# Side-chain substitutions in a minibinder against a PIN domain-containing protein

The surface that this binder covered on its target, a PIN domain-containing protein, was assembled from separate stretches of the chain. Short helical segments and the loops beside them formed a patch of leucine, isoleucine, threonine and phenylalanine side chains, bordered by charged residues and accessible backbone.

Target sequence: MKSKKIILIDADVVSHFITGGAITLLPTIFKNKIKILDKVYDELSKFRNKKAEVDNLLRFKLIEKIDFPEENHEIRKEYMHIKKVMFKGDGEAACLAVVRKTKDILASSNLRDIASYCKMHELDYLTTMDFLCEAKTKNIMSETDCDNFIKRVKDAGSKLPVNSMKDYNCKS

Starting minibinder, 64 residues: QRRLTDAEYDAFLARLQEAFPISKRLDGLSFAEVLAERMLAGRGVEDPRDATVAHADEILEALR

Predicted structure:
Amino acid sequence: MKSKKIILIDADVVSHFITGGAITLLPTIFKNKIKILDKVYDELSKFRNKKAEVDNLLRFKLIEKIDFPEENHEIRKEYMHIKKVMFKGDGEAACLAVVRKTKDILASSNLRDIASYCKMHELDYLTTMDFLCEAKTKNIMSETDCDNFIKRVKDAGSKLPVNSMKDYNCKS
Amino acid sequence: QRRLTDAEYDAFLARLQEAFPISKRLDGLSFAEVLAERMLAGRGVEDPRDATVAHADEILEALR
Repeated sequence: MKSKKIILIDADVVSHFITGGAITLLPTIFKNKIKILDKVYDELSKFRNKKAEVDNLLRFKLIEKIDFPEENHEIRKEYMHIKKVMFKGDGEAACLAVVRKTKDILASSNLRDIASYCKMHELDYLTTMDFLCEAKTKNIMSETDCDNFIKRVKDAGSKLPVNSMKDYNCKS
Repeated sequence: QRRLTDAEYDAFLARLQEAFPISKRLDGLSFAEVLAERMLAGRGVEDPRDATVAHADEILEALR
């Protein structure tokens, strides 16, 4: 049996699930194990409420924190290149550099730059909307639950591409 | 490491259901069952039937 790819999750998707009130559901939506880089954890830890939610997931081993592989010259070089050329924060650049090497699934909602990079390097990615679509399909979240999630995220000042699930094509 | 009996596993699920009172179901499993499987997988236990007393104790201690 082939090992299943992990999901390497960026701070924006984690934040959406915290703000959307569904952080406990996050590790149940896909069967893939979710891992978070130390650099992404450090970014979230600047906010006490976000740190508390992530620490809960870590305490129950529902997600795993891993170290950015500082000793891997190829990954470090790509990380520094992404930061310089694409002007990405530490967490996002670290995730891209790692998945480029590992070919794991990236979870991030910064579509413009992420989609282009992932397409160029043949990398799979999932956005917050992809998580909501899967949760709805599996009956983990109702359409109403997803719409409430979207409203909470937008009310908190974050961006999502639609106001409700009916306006989003989950098959795309 | 002694494996949980079925009754012990059911008691463990009941404790998880109390801590995470979500009544959703996924493919015939309760949410507590799904959550237990994910917590156990995070500890290297891919088949929940292989869960031991130590695994359950560690998870339940984390609830405190």

Nothing was tested at the bench, so every structure and every change in binding described here is a prediction.

In the starting model, binder helix 3 lay across target Thr24, Leu25, Thr28, Phe60 and Leu62, while helix 4 met target Arg59 and Phe60. Helix 2 and the following loop reached target Ile140 and Asp145. Each candidate was made from the best design so far, called the template, and compared with it.

## Arg25→Trp

Against the template, the Arg25→Trp variant lost on predicted affinity. The arginine, on binder helix 2, had only grazed target Lys138 and Asn139, yet with tryptophan the complex could not be modelled reliably. Such marginal contacts did not explain the loss, and arginine stayed.

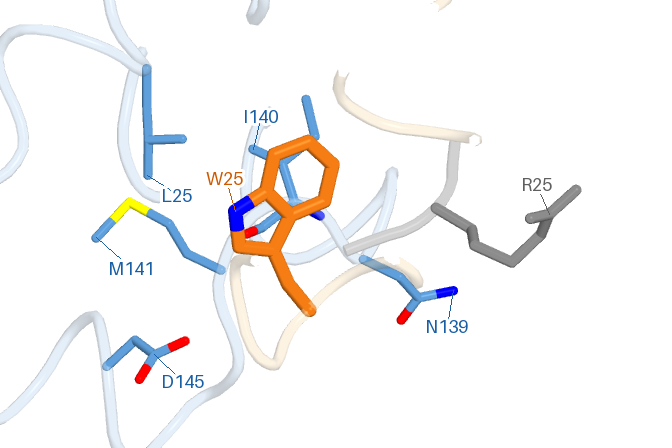
Arg25→Trp laid onto the earlier design's pose, with the old side chain in gray, the new one in orange and target residues, including Asn139, Ile140 and Asp145, in blue. Dashes in these pictures mark polar contacts in a single prediction; the text follows the consensus of the predictions, so the two can differ.

## Leu26→Met, Val34→Leu and Ala62→Leu

The predicted outcome for Leu26→Met, Val34→Leu and Ala62→Leu together was a gain in binding over the template. Binder Leu34 kept valine's contact with target Thr28 and also reached Ile140. Binder Met26 stayed on target Ile140 but let go of Lys138, and binder Leu62 met target Arg59 and Phe60 as alanine had. Fuller hydrophobic packing may have helped, although no substitution could be credited alone. This candidate became the template.

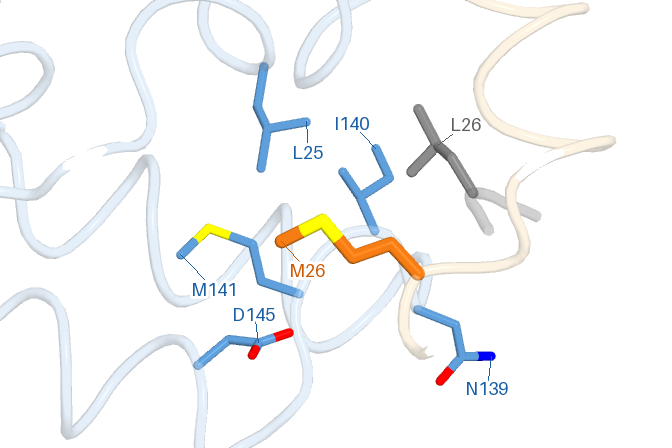
Leu26→Met near target Leu25, Ile140 and Met141, with the old binder laid onto the new pose.

## Asp27→Glu

The Asp27→Glu variant's predicted affinity probably stayed level with the template's. The aspartate, in a binder loop, had no lasting contact, and the longer glutamate merely brushed target Lys138, apparently too lightly to benefit from the opposite charge. Binder Leu34 meanwhile slipped off target Ile140. The substitution was not carried forward.

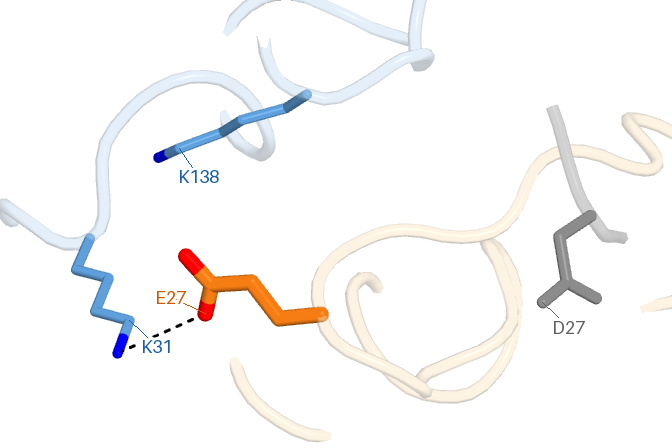
Asp27→Glu with target Lys31 and Lys138, the old binder laid onto the new pose.

## Met39→Leu

Binding with Met39→Leu was predicted to hold. From helix 3, leucine rested against target Phe60 and Leu62 just as methionine had, suggesting that either aliphatic chain could cover this greasy spot. Some packing against target Thr24, Thr28 and Phe60 disappeared elsewhere at no evident cost. The template kept methionine.

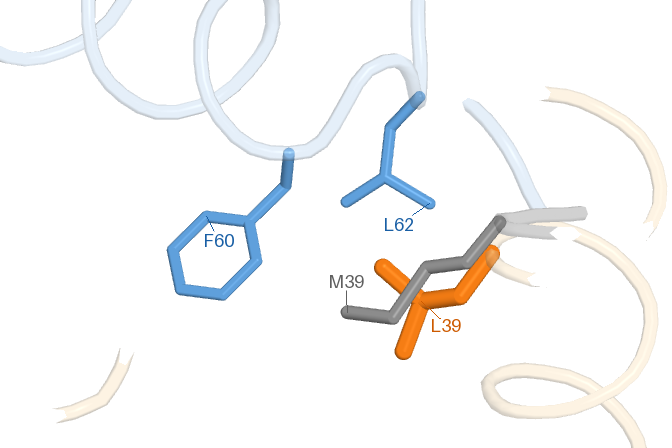
Met39→Leu beside target Phe60 and Leu62.

## Arg38→Asp

With Arg38→Asp, the binder was expected to bind far more weakly than the template. The arginine had extended from helix 3 over target Pro27 and Thr28 and hydrogen-bonded to the Pro27 backbone. The variant gave no trustworthy pose and was dropped. Aspartate is short and cannot donate a hydrogen bond to a carbonyl, so it probably forfeited both the bond and the packing.

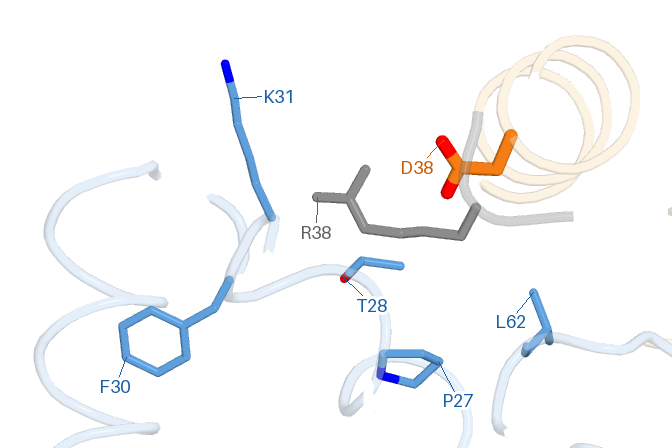
Arg38→Asp with target Pro27, Thr28 and Phe30.

## Arg43→Lys

Against the template, the Arg43→Lys variant lost heavily on predicted affinity. Binder Arg43 had hydrogen-bonded to the backbone of target Phe60 and leaned on Lys61, whereas the lysine variant could not be placed with confidence. Since lysine keeps the positive charge, the reach and bonding geometry of the guanidinium group were probably what mattered. Arginine was retained.

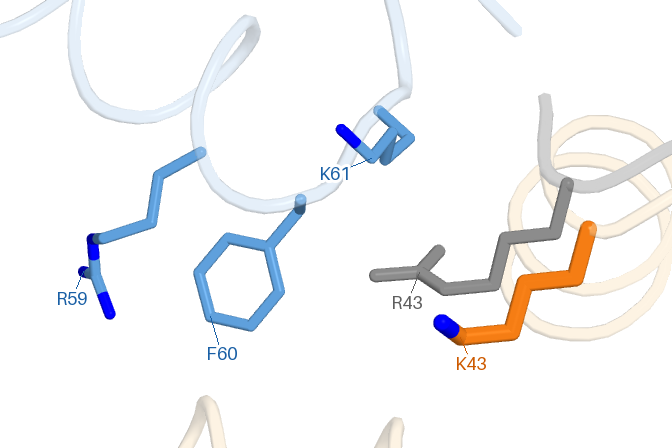
Arg43→Lys next to target Arg59, Phe60 and Lys61.

## Arg25→Gln and Leu62→Arg

Relative to the template, the computed binding outcome for Arg25→Gln with Leu62→Arg was a loss. Binder Gln25 made new contacts with target Met141 and Ser142 and a hydrogen bond to Asp145. Binder Arg62 preserved leucine's contacts and added a bond to the backbone of target Arg59, but brought its positive charge close to that arginine's. Repulsion may have outweighed the additions, though the effects were not separated. Neither substitution was kept.

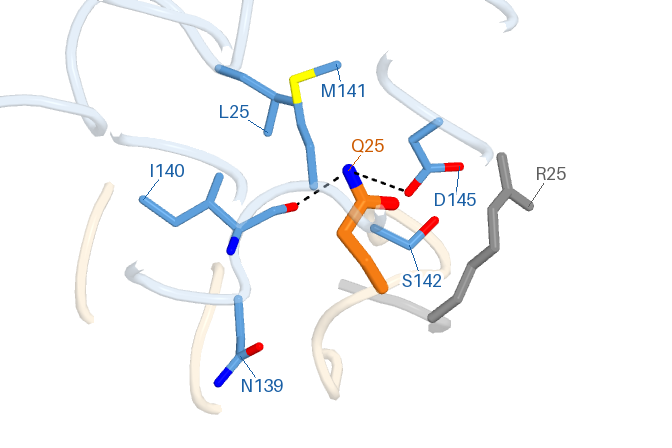
Arg25→Gln among target residues including Met141, Ser142 and Asp145.

## Phe20→Tyr and Arg43→His

With Phe20→Tyr and Arg43→His, modelled affinity probably sank far below the template's. Binder Tyr20 remained against target Phe60 and added a hydrogen bond to Asn56. Binder His43 still touched target Lys61 but lacked the bond to the Phe60 backbone. That missing bond fitted the lysine result, although tyrosine may also have contributed. The template stood.

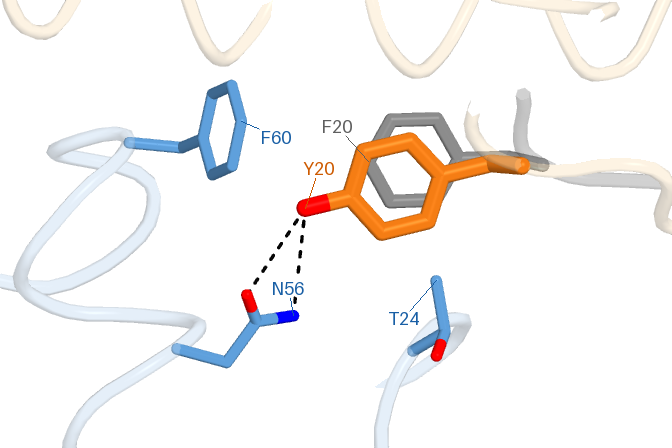
Phe20→Tyr with target Thr24, Asn56 and Phe60.

## Leu34→Gln, Arg43→Val and Leu63→Gln

Predicted binding with Leu34→Gln, Arg43→Val and Leu63→Gln worsened sharply, and no dependable pose emerged. In the template, binder Leu34 covered target Thr28 and Ile140, and binder Leu63 covered target Phe60. Polar amides presumably suited those surfaces less well, while valine could not replace arginine's hydrogen bond. Any of these might have caused the loss, and all were discarded.

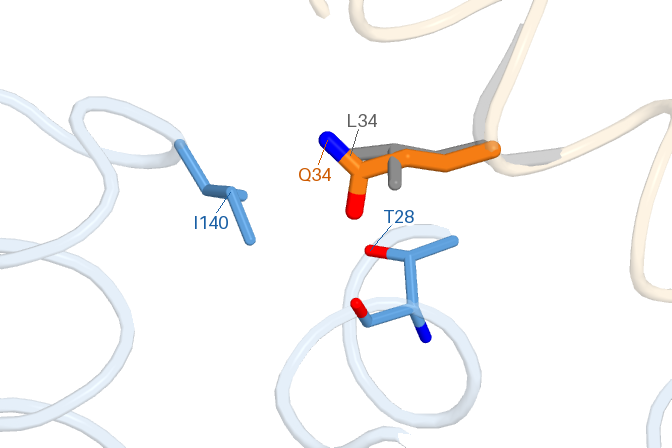
Leu34→Gln near target Thr28 and Ile140.

## Met26→Ile, Met39→Phe and Leu63→Tyr

The candidate carrying Met26→Ile, Met39→Phe and Leu63→Tyr was predicted to bind much more weakly than the template. Binder Met26 had lain against target Ile140, and binder Met39 and Leu63 both against target Phe60. Branched or aromatic replacements may have fitted poorly, but without a credible pose that remained a guess. The template was unchanged.

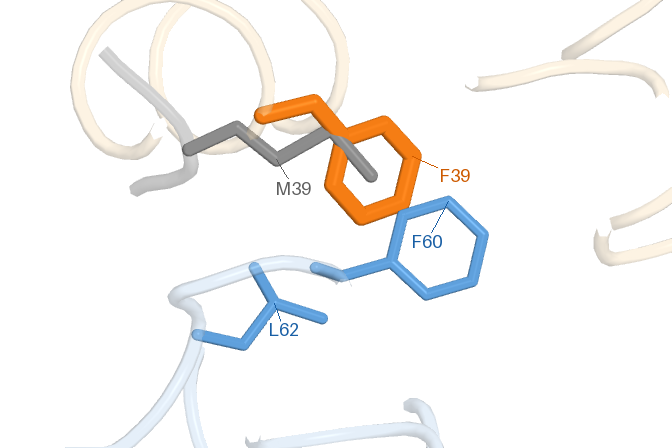
Met39→Phe beside target Phe60 and Leu62.

## Met26→Asn, Leu35→Gln and Leu63→Trp

Against the template, the variant with Met26→Asn, Leu35→Gln and Leu63→Trp lost by a wide margin on computed affinity. It put amides where hydrophobic side chains had met target Ile140 and Leu62, and a bulky indole where leucine had met target Phe60. Its position on the target was uncertain, so the causes could not be untangled, and it was set aside.

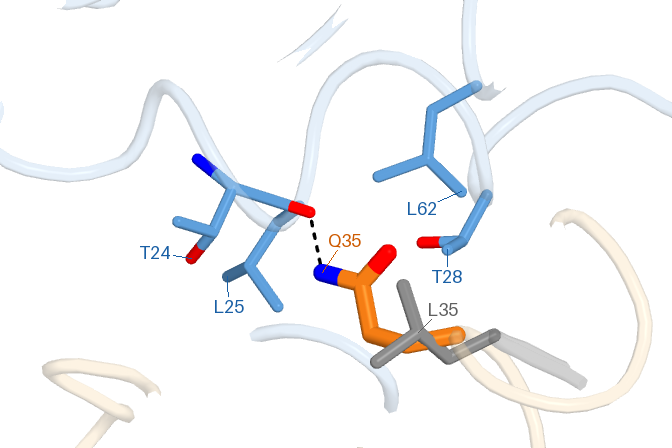
Leu35→Gln with target Thr24, Leu25, Thr28 and Leu62.

## Leu63→Trp

For Leu63→Trp alone, the predicted outcome was a large loss of binding relative to the template. Again there was no reliable pose, so tryptophan was enough to do this without its earlier companions. Leucine, near the end of helix 4, probably matched target Phe60 in both size and hydrophobicity, which would also fit the candidates containing glutamine or tyrosine here. It stayed.

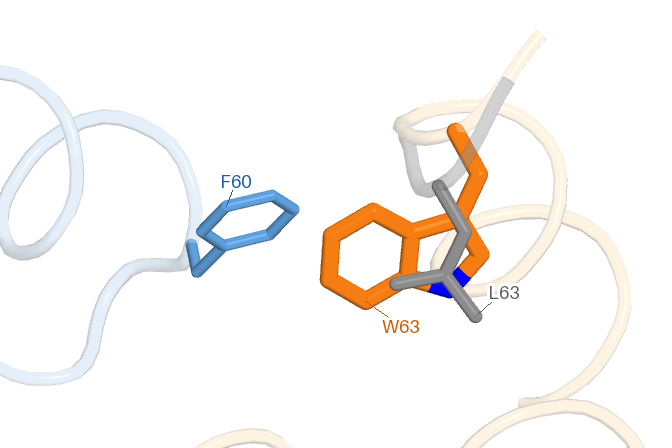
Leu63→Trp next to target Phe60.

## Phe31→Gln

The Phe31→Gln variant's predicted affinity probably rose above the template's. The phenylalanine, on helix 3, had rested on target Thr24 and Leu25. Glutamine kept the Leu25 contact and hydrogen-bonded to the backbone of target Ile140, while binder Leu35 settled against target Thr28. A slimmer, flexible side chain with a polar tip seemed to suit this spot better than a ring. This candidate became the template.

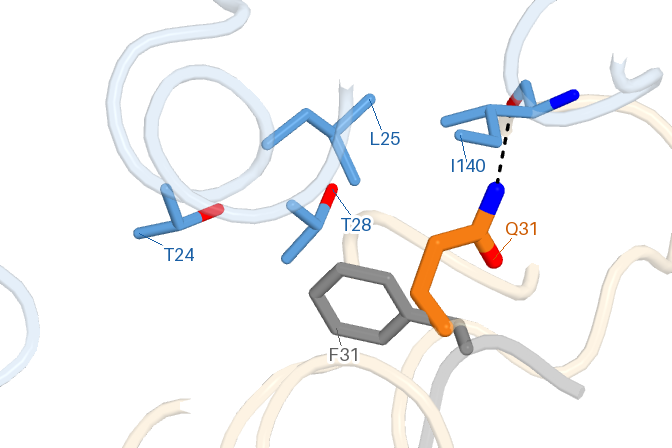
Phe31→Gln among target Thr24, Leu25, Thr28 and Ile140.

## Ser23→Leu and Leu29→Ser

Binding with Ser23→Leu and Leu29→Ser was predicted to improve. Neither position had held a steady contact before, and afterwards binder Leu23 only skimmed target Leu25, so direct contacts did not explain the gain. Nearby, binder Ile22 picked up target Thr24 and binder Arg25 bonded to the backbone of target Asn139, although binder Gln31 left target Leu25. Helix 2 and its loop may have seated differently. Both substitutions entered the template.

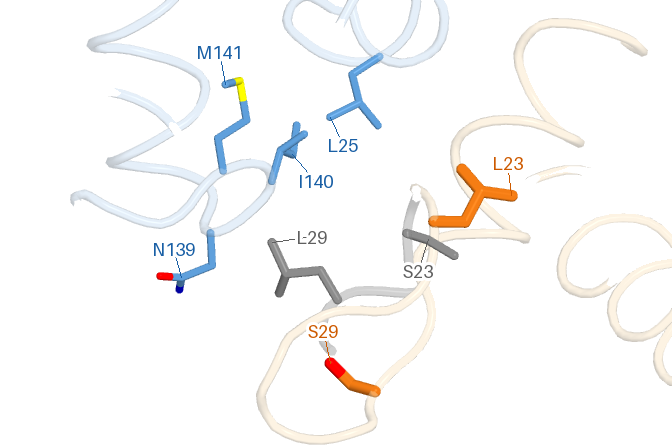
Ser23→Leu and Leu29→Ser with target Leu25, Asn139, Ile140 and Met141.

## Gln31→Tyr and Leu34→Val

With Gln31→Tyr and Leu34→Val, the binder was expected to bind far more weakly than the template. Binder Tyr31 kept the hydrogen bond to the target Ile140 backbone and added one to that of Asn139, and binder Arg25 formed a salt bridge with target Asp145. However, binder Val34 fell short of target Ile140, and binder Arg38 exchanged its packing on target Pro27 and Thr28 for backbone hydrogen bonds. The added polar contacts apparently could not make up for a returning ring, looser packing or both. Neither substitution was kept.

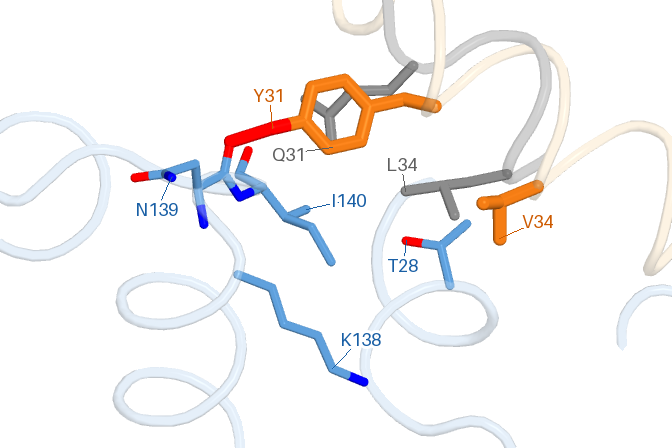
Gln31→Tyr and Leu34→Val with target Thr28, Lys138, Asn139 and Ile140.

## Phe20→Gly

Against the template, the Phe20→Gly variant lost a great deal of predicted affinity. The ring had spanned target Thr24 and Phe60 from a binder loop, and glycine made no lasting contact. The pose shifted, with binder Ile22 moving from target Thr24 and Leu25 to Asn56 and Phe60. This suggested that phenylalanine held the binder in register, and it was retained.

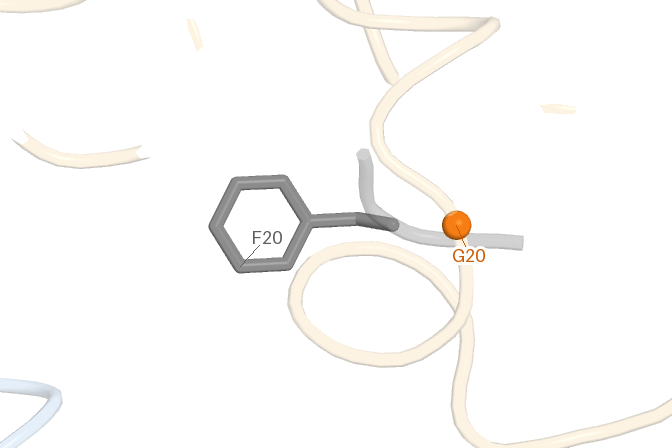
Phe20→Gly, with the old binder laid onto the new pose and no target residue near enough to draw.

## Asp27→Glu on the updated template

The predicted binding outcome for Asp27→Glu, compared with this template, was a gain. Aspartate still had no steady partner, but glutamate now hydrogen-bonded to target Ser142, and its backbone bonded to target Asp145 despite the nearby like charge. Binder Met26 gained target Ala22 and Leu25, and binder Arg25 moved from target Asn139 to the Gly21 backbone. The intervening substitutions at binder positions 23, 29 and 31 had presumably made this arrangement accessible, since glutamate had earlier only tied. It was adopted.

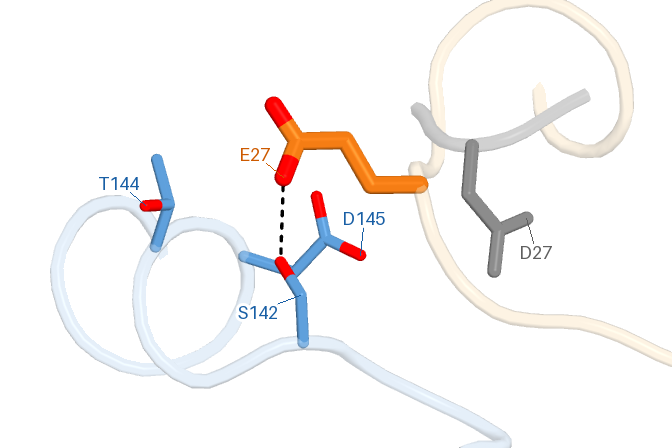
Asp27→Glu with target Ser142, Thr144 and Asp145, the old binder laid onto the new pose.

## The substitutions carried forward

That candidate was the best overall, with predicted binding far better than the starting design's and a confidently modelled interface. It carried Ser23→Leu, Leu26→Met, Asp27→Glu, Leu29→Ser, Phe31→Gln, Val34→Leu and Ala62→Leu.

Final sequence: QRRLTDAEYDAFLARLQEAFPILKRMEGSSQAELLAERMLAGRGVEDPRDATVAHADEILELLR

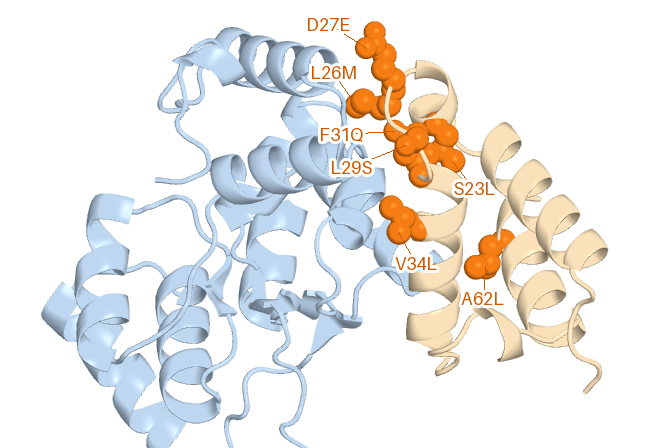
The whole final complex, with the target in pale blue, the binder in pale orange and side chains that differ from the start as orange spheres.

## What this target wants from a binder

The predictions favored a close hydrophobic fit around target Phe60: phenylalanine at binder position 20, methionine or leucine at 39, and leucines at 62 and 63. Binder Ile22, Met26, Leu34 and Leu35 extended that cover over target Thr24, Leu25, Thr28 and Ile140.

Around this core, they favored long side chains that donate hydrogen bonds to the target's backbone: binder Arg38 to target Pro27 and Phe30, binder Arg43 to target Phe60, and binder Gln31 to target Ile140. In the final loop arrangement, binder Glu27 and Ser29 supplied polar partners for target Ser142 and Asn139.

They argued against replacing binder Arg38 with an acid or Arg43 even with lysine, removing the ring at 20, or putting tryptophan at 25 or 63. Arginine at 62, tyrosine at 31 and amides in place of the packing residues were also suspect, though seen only in combinations. Extra hydrogen bonds alone did not guarantee better predicted binding.